# Designing a minibinder for an arginine-rich acyltransferase surface

How does a small protein grip a surface crowded with arginines? Each offers a charged tip for salt bridges and a hydrocarbon stem for packing, and here they lie among glycines, prolines and scattered hydrophobic side chains. The target is a 1-acyl-sn-glycerol-3-phosphate acyltransferase from Chloroflexota.

Target sequence: MMALPEKPVSETYRPELTRLPRLTRWRVAFRWVMKGIAWLLSRLLLRINLTGSENLAKTGPALVISNHLGAADVVVGLAFSPKPIDALGKVELYDFPIVGKLMNWYGIIWVHRGRPDRRALRAALQGLAEGRIVGIAPEGRQSVSGELEQGVGGAAYLALKADVPVFPIAFTGTEDSHVFTSLKRFRRPYVTITIGAPFHLPKTGDRRADIDNGTDLMMRTLAKLLPPEYQGVYREKSKDANDTDETISKQL

The binder has 68 residues, forming two helices and a trailing loop.

Starting design: SDEEYKLMKEIEEQGQEQLDRIFEKAEKESEETGEDFDDLFDKYLEEYDKENEKNLDKWKYYYPLSFF

Computed backbone of the complex, before any changes:
């Protein structure tokens, strides 16, 4: 007996959209225009505190990782990146008025969440192999809680398979409710962007362990760039070694 | 809503479990046959896509009848 599906989450299955976009002269120009618009909107609508800009990836191949709190992450991320990058976006947004067309013209790698997405993995790997910079949220989706949620292995798989540096970027204040509410009250919400030092994921030859450990490293790195209220499931109590009783089982 | 959130999490967890199973299958077969892991992983992901296309048709059929 086939198991009945509980309830479909997505009515959209569009595998033809999941591909690495071609960087035609038109798309490159459009991406730079959109970046300029994102910069202007960010400066007009938000109060931004940017730290660590010296750590930004200027050339690829590289994997940029971030937490994901809302649409403003994408806007400020585009605004302040040195150049437009490739990013993954959930396919459900394709049909969203205006925004879906803009994302499609920009050339998002459309991802089908809730299932393995072979085409998305291939497109991201292809982009990295071509020397591009690819952005991804290792949580696998926008946070619902407003703090870091459990990471999934896709980002670590990509970084390990492509053997590329990982560039961590942490956002605060970009929650959709916070941004929307502030703007409706004619106030510019305060947001922060913190860019951490790049790193490589260790390879030991055990694929599963490397992905699991790499995912954990990615998420803990993002957590360290975030204040405690954003750290979520990766918040550590007292980690410092001055109290050895608390850390005995974690050291080795 | 809370119910939509819980359903979304359950489906995403099922998708992750399927990915893990495909990964393990490809890894085991790679070790047994000497075939390249990445080729096997891509092959089994493609097989999953084809099976899911059939399930999507069933989803459309069941969705109008079983919902709400």
């Amino acid at each position: 007996m086939m198991a009945l599906p509980e309830k479909p989450v997505s009515e959209t299955y569009r595998p033809e959209l999941t591909r690495l976009p071609r960087l035609t002269r038109w798309r490159v120009a459009f991406r730079w225009v959109m970046k300029g618009i994102a910069w202007l909107l960010s400066r007009l609508l938000l109060r931004i505190n940017l730290t660590g800009s010296e750590n930004l990836a200027k050339t690829g191949p590289a994997l940029v990782i971030s937490n994901h709190l809302g649409a403003a992450d994408v806007v400020v991320g585009l605004a302040f990146s040195p150049k437009p990058i490739d990013a993954l976006g959930k396919v459900e947004l394709y049909d969203f008025p205006i925004v879906g067309k803009l994302m499609n013209w920009y050339g998002i790698i459309w991802v089908h969440r809730g299932r393995p997405d072979r085409r998305a993995l291939r497109a991201a790997l292809q982009g990295l192999a071509e020397g591009r910079i690819v952005g991804i949220a290792p949580e696998g989706r926008q946070s619902v809680s407003g703090e870091l949620e459990q990471g999934v292995g896709g980002a670590a798989y990509l970084a390990l398979k492509a053997d590329v540096p990982v560039f961590p970027i942490a956002f605060t204040g970009t929650e959709d409710s916070h941004v929307f509410t502030s703007l409706k009250r004619f106030r510019r919400p305060y947001v922060t962007i913190t860019i951490g030092a790049p790193f490589h994921l260790p390879k030991t030859g055990d694929r599963r362990a490397d992905i699991d450990n790499g995912t954990d490293l990615m998420m803990r790195t993002l957590a360290k760039l975030l204040p405690p209220e954003y750290q979520g499931v990766y918040r550590e109590k007292s980690k410092d070694a001055n109290d050895t009783d608390e850390t005995i089982s974690k050291q080795l | 809503s809370d119910e939509e959130y819980k359903l979304m999490k359950e489906i995403e967890e099922q998708g992750q479990e399927q990915l893990d199973r495909i990964f393990e299958k490809a890894e085991k077969e790679s070790e047994e046959t000497g075939e390249d892991f990445d080729d096997l992983f891509d092959k089994y992901l493609e097989e999953y896509d084809k099976e899911n296309e059939k399930n999507l048709d069933k989803w459309k059929y069941y969705y109008p009848l079983s919902f709400f």

Every structure and binding effect described here is computed, not measured. Each variant is made from the incumbent, the best design so far, and compared with it. Target residues are labelled as such; all others belong to the binder.

## E46L/W59Y

What would you expect E46L/W59Y to do to binding strength, if anything?

Result: Strengthen it, the prediction says. On helix 2, L46 gives up glutamate's salt bridge to target R118 but still rests against that arginine, whose stem may suit leucine. In the loop, Y59 loses tryptophan's contact with target P8. Elsewhere, Y63 meets target E92, while E27 and D42 each lose a polar link. These contacts do not clearly explain the gain. Both swaps carry forward.

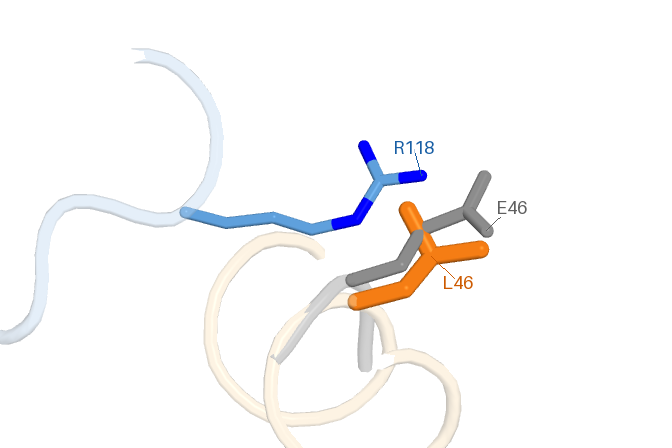
E46L is shown beside target R118, with the old side chain gray, the new one orange and the target's residues blue. Here and below, any dashes link polar atoms that lie close in one sampled model; the description keeps to bonds found in a majority of the models.

## F37Y/K60H

Would F37Y/K60H bind any differently from the incumbent?

Result: Yes, far more weakly in the prediction. F37 on helix 2 lies against target R207, while K60 in the loop only grazes target V9 and E11. The variant cannot be placed reliably, so its contacts are unknown. Tyrosine's hydroxyl may be hard to accommodate, but either swap could be responsible. The incumbent stays.

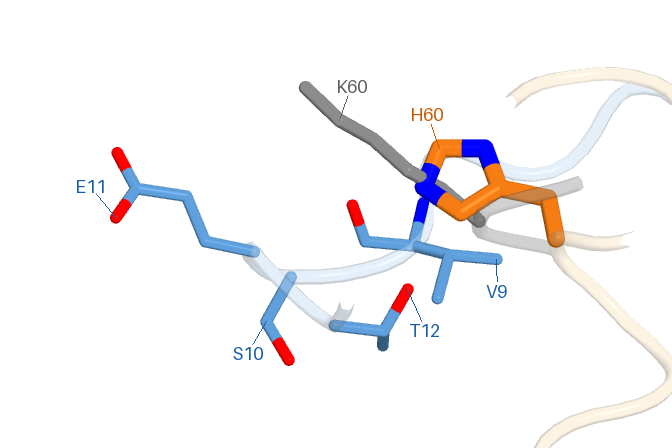
K60H is shown with target V9, S10, E11 and T12.

## E3W/F41Y

Relative to the incumbent, would E3W/F41Y be expected to raise or lower binding?

Result: Lower it, as modelled. E3 on helix 1 touches target M2, and F41 on helix 2 meets target Y157. No dependable arrangement emerges after the swaps. A bulky tryptophan or a buried hydroxyl might interfere, and neither swap is kept.

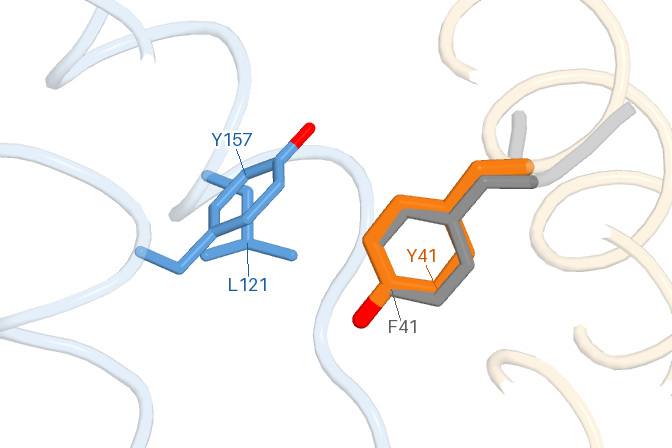
F41Y is shown with target L121 and Y157.

## E4N/L45M

Is the design a worse binder after E4N/L45M?

Result: No, predicted binding is about the same. Position 4 has no lasting target contact either way. On helix 2, M45 keeps leucine's packing against target R118 and also reaches target P116, suggesting that either nonpolar side chain fits. The incumbent stays.

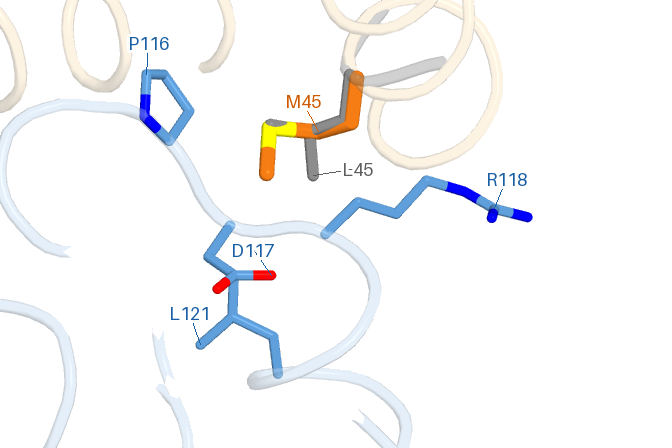
L45M is shown with target P116, D117, R118 and L121.

## L7I/S66E

What effect, if any, would you expect from L7I/S66E?

Result: Probably none on computed binding. I7 on helix 1 loses leucine's contact with target M2. In the loop, serine merely brushes the target, whereas E66 lies against target P5 and forms a salt bridge with target K7. Gain and loss may cancel, or both may matter little. Neither swap is kept.

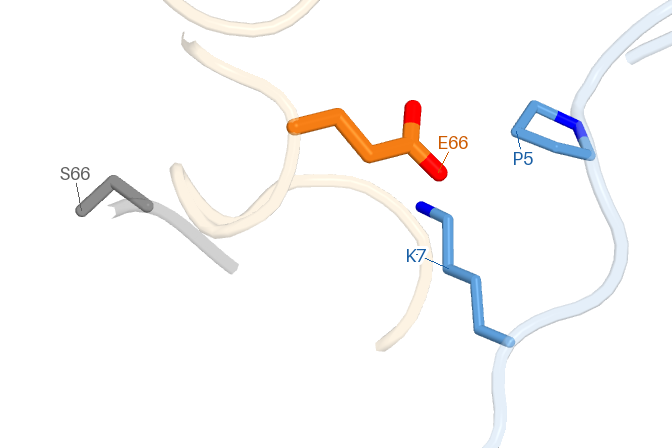
S66E is shown with target P5 and K7, the old binder overlaid on the new pose.

## E12D/E24D

Would E12D/E24D change how well the binder holds the target?

Result: Yes, it is predicted to bind more strongly. Both swaps shorten an acidic side chain on helix 1. D12 loses glutamate's packing against target R141 but keeps that salt bridge and adds one to target R113. D24 pairs with target R208, where E24 has no steady partner. Shorter side chains may present their charges with less freedom to wander, though neither swap can be credited alone. This variant becomes the incumbent.

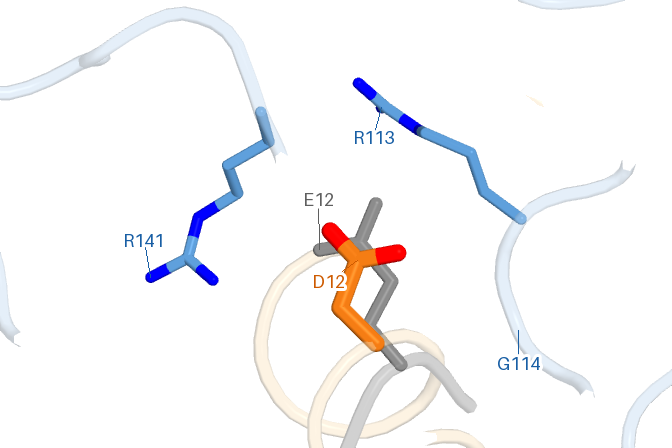
E12D is shown with target R113, G114 and R141.

## K9R/E27Q

Would K9R/E27Q be expected to raise or lower binding?

Result: Raise it, according to the prediction. On helix 1, E27 sits near another negative charge, target D206. Neutral Q27 hydrogen-bonds to that aspartate and to the backbone of target R208, plausibly turning repulsion into attraction. R9 gains contact with target V144, although it lies close to positively charged target R141. The binder also shifts, bringing F23 against target G153, F37 against target I211 and D38 into a salt bridge with target R207. Both swaps carry forward.

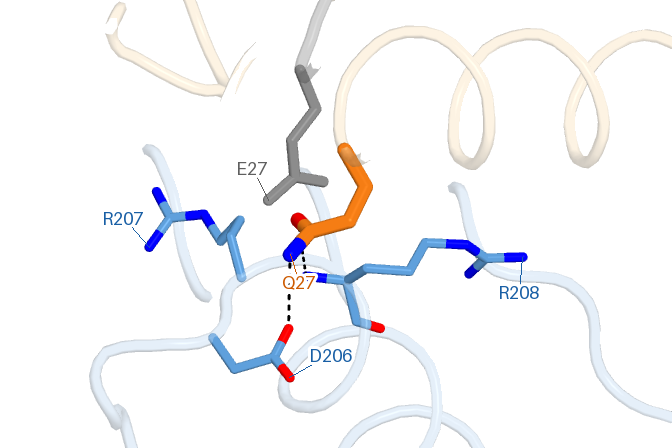
E27Q is shown with target D206, R207 and R208.

## Q27Y/Y59N

Does Q27Y/Y59N make a worse binder than the incumbent?

Result: No, modelled binding is about the same. Y27 still leans on target R208 but loses glutamine's hydrogen bonds, and N59 loses tyrosine's contact with target L4. Removing the negative charge at 27 may therefore matter more than forming those bonds. The incumbent stays.

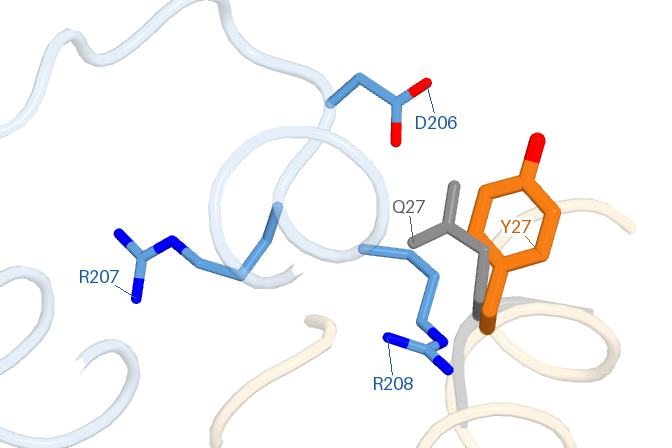
Q27Y is shown with target D206, R207 and R208.

## I22V/K60R

What would you expect I22V/K60R to do to binding?

Result: Weaken it, the prediction suggests. On helix 1, the smaller V22 loses isoleucine's contact with target P116, while position 60 has no stable partner before or after. The binder shifts, with F23 leaving target G153 and Y157 for target R207, and Q27 losing its bond to target D206. That rearrangement may explain the decline. Both swaps are dropped.

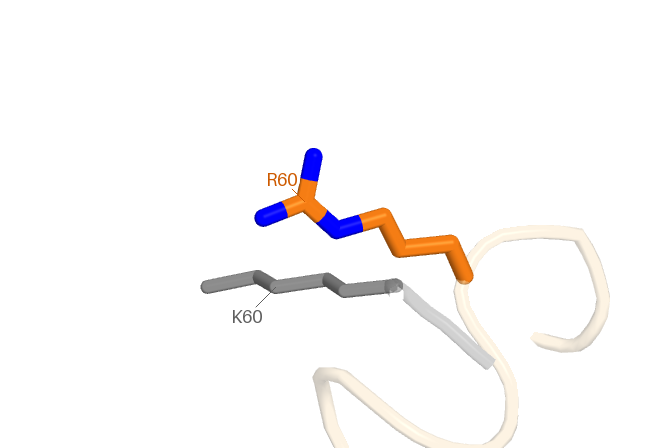
K60R is shown with the old binder overlaid on the new pose and no target residue near enough to draw.

## Q16H/D49E

Would Q16H/D49E bind any differently from the incumbent?

Result: Yes, more strongly, as computed. On helix 2, D49 only skims the target, whereas the longer E49 forms salt bridges with target R118 and R119. On helix 1, H16 stays against target V152 but loses glutamine's hydrogen bond to the backbone of target E139. Glutamate's reach is a plausible cause, though it is not tested alone. Both swaps carry forward.

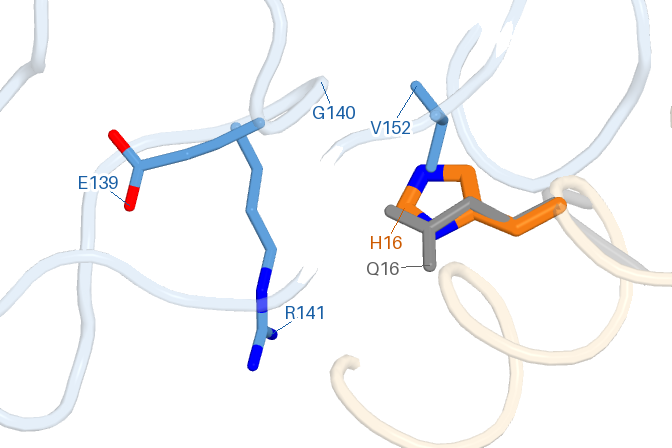
Q16H is shown with target E139, G140, R141 and V152.

## D42V/L56K

Relative to the incumbent, should D42V/L56K raise or lower binding?

Result: Lower it sharply, in the prediction. On helix 2, D42 pairs with target R118 and R122, and L56 rests on target Y13. Valine cannot form those salt bridges, and lysine brings charge to a hydrophobic contact. Either could hurt, but the variant has no trustworthy placement to inspect. The incumbent stays.

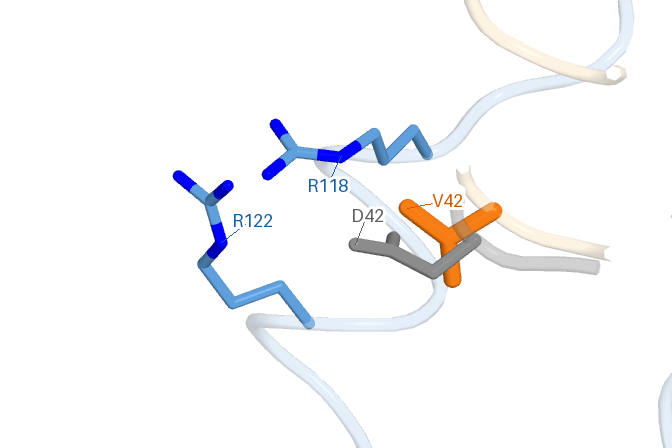
D42V is shown with target R118 and R122.

## H16I/Y59W

Is the design a worse binder after H16I/Y59W?

Result: Yes, it is predicted to bind far worse. The binder adopts a different pose. H16 contacts target V152, but I16 meets target G153 and Y157, where F23 sits in the incumbent. Y59 scarcely reaches target V9, but W59 lands on target R115 and P116. The more hydrophobic pair may encourage a poorer arrangement. Neither swap is kept.

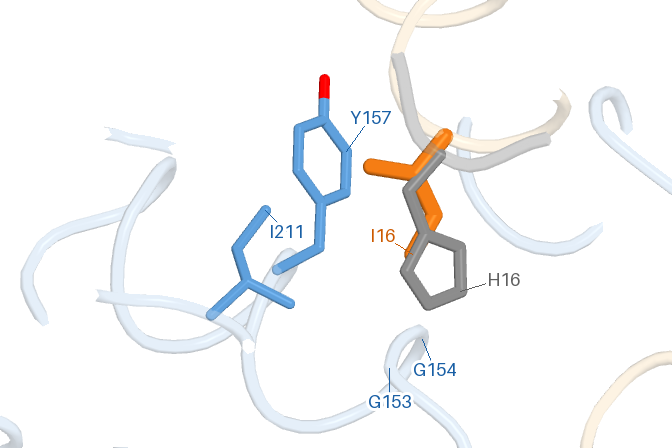
H16I is shown with target G153, G154, Y157 and I211, the old binder overlaid on the new pose.

## F23Y/F67L

What, if anything, should F23Y/F67L do to binding strength?

Result: Probably weaken it, as modelled. Y23 on helix 1 gains a hydrogen bond to the backbone of target G153 but loses contact with target Y157. In the loop, L67 still touches target F96 but loses a backbone hydrogen bond to target K90. The new bond apparently fails to repay these losses. The incumbent stays.

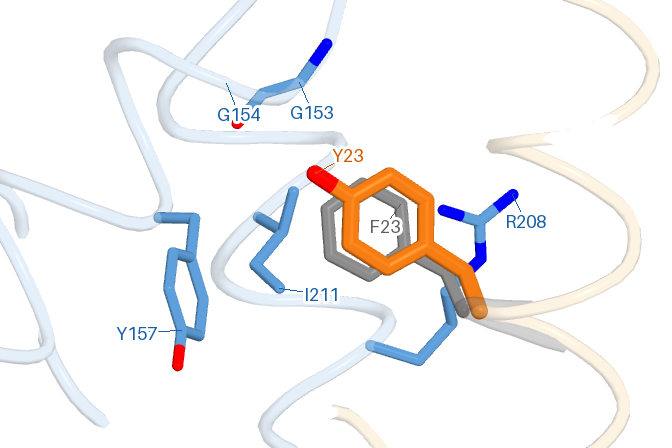
F23Y is shown with target G153, G154, Y157, R208 and I211.

## E4D/Y61M

Would E4D/Y61M leave binding any different?

Result: No, predicted binding is essentially unchanged. Position 4 again finds no steady partner. In the loop, M61 trades tyrosine's packing against target L4 for a backbone hydrogen bond to target T12, suggesting that the ring is dispensable. Neither swap is kept.

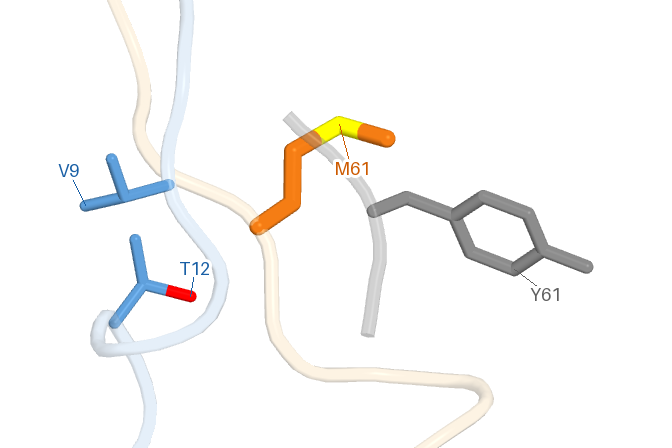
Y61M is shown with target V9 and T12, the old binder overlaid on the new pose.

## S66D/F68Y

Would S66D/F68Y be expected to raise or lower binding?

Result: Neither; computed binding stays about level. D66 makes a backbone hydrogen bond to target K90 that serine lacks, while either ring at 68 only brushes target K90 and Q142. A bond so near the chain's end may add little. The incumbent stays.

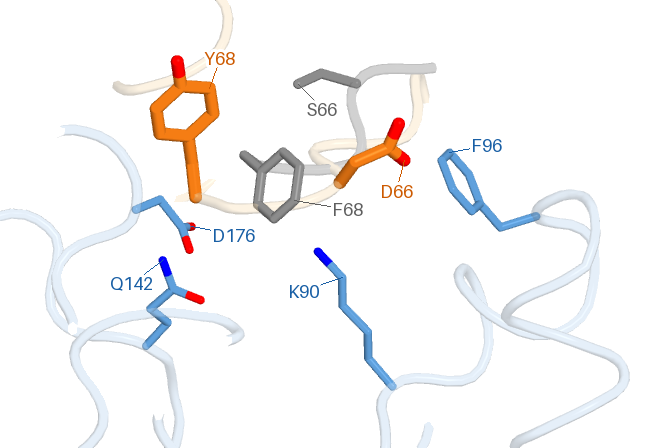
S66D and F68Y are shown with target K90, F96, Q142 and D176.

## The overall best design

The best design carries K9R/E12D/Q16H/E24D/E27Q/E46L/D49E/W59Y. It is predicted to bind far better than the start, with a confidently modelled interface.

Final design: SDEEYKLMREIDEQGHEQLDRIFDKAQKESEETGEDFDDLFDKYLLEYEKENEKNLDKYKYYYPLSFF

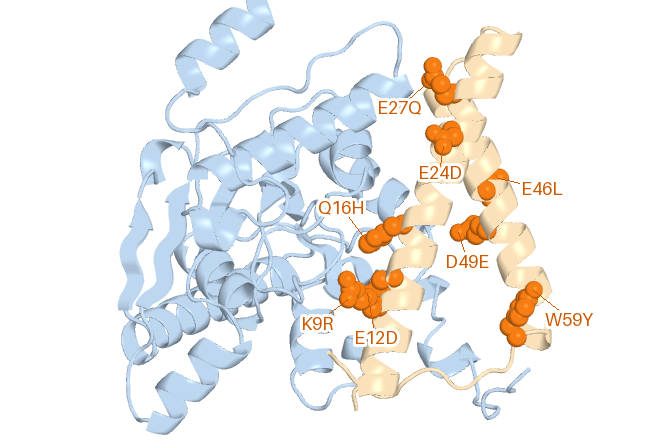
The final complex is shown with the target pale blue, the binder pale orange and the side chains that differ from the start as orange spheres.

## What this target wants from a binder

The predictions favor acids whose length suits the nearby arginines. On helix 1, D12 meets target R113 and R141, while D20 and D24 meet target R208. On helix 2, D38 pairs with target K161 and R207, and D42, E49 and E53 engage the cluster of target R118, R119 and R122. Not every position needs charge: leucine serves at 46, and a neutral side chain is favored at 27, beside target D206.

Among these charges, the favored design sets F23, F37 and F41 against the patch around target Y157 and I211. It also keeps histidine at 16, a nonpolar residue at 45 and leucine at 56. Positions 4, 61, 66 and 68 appear tolerant.

Because swaps come in pairs, individual warnings remain inferences. Still, the predictions argue against adding hydroxyls to those three phenylalanines, removing the acid at 42, adding charge at 56, or making changes around 16 and 22 that risk displacing the binder.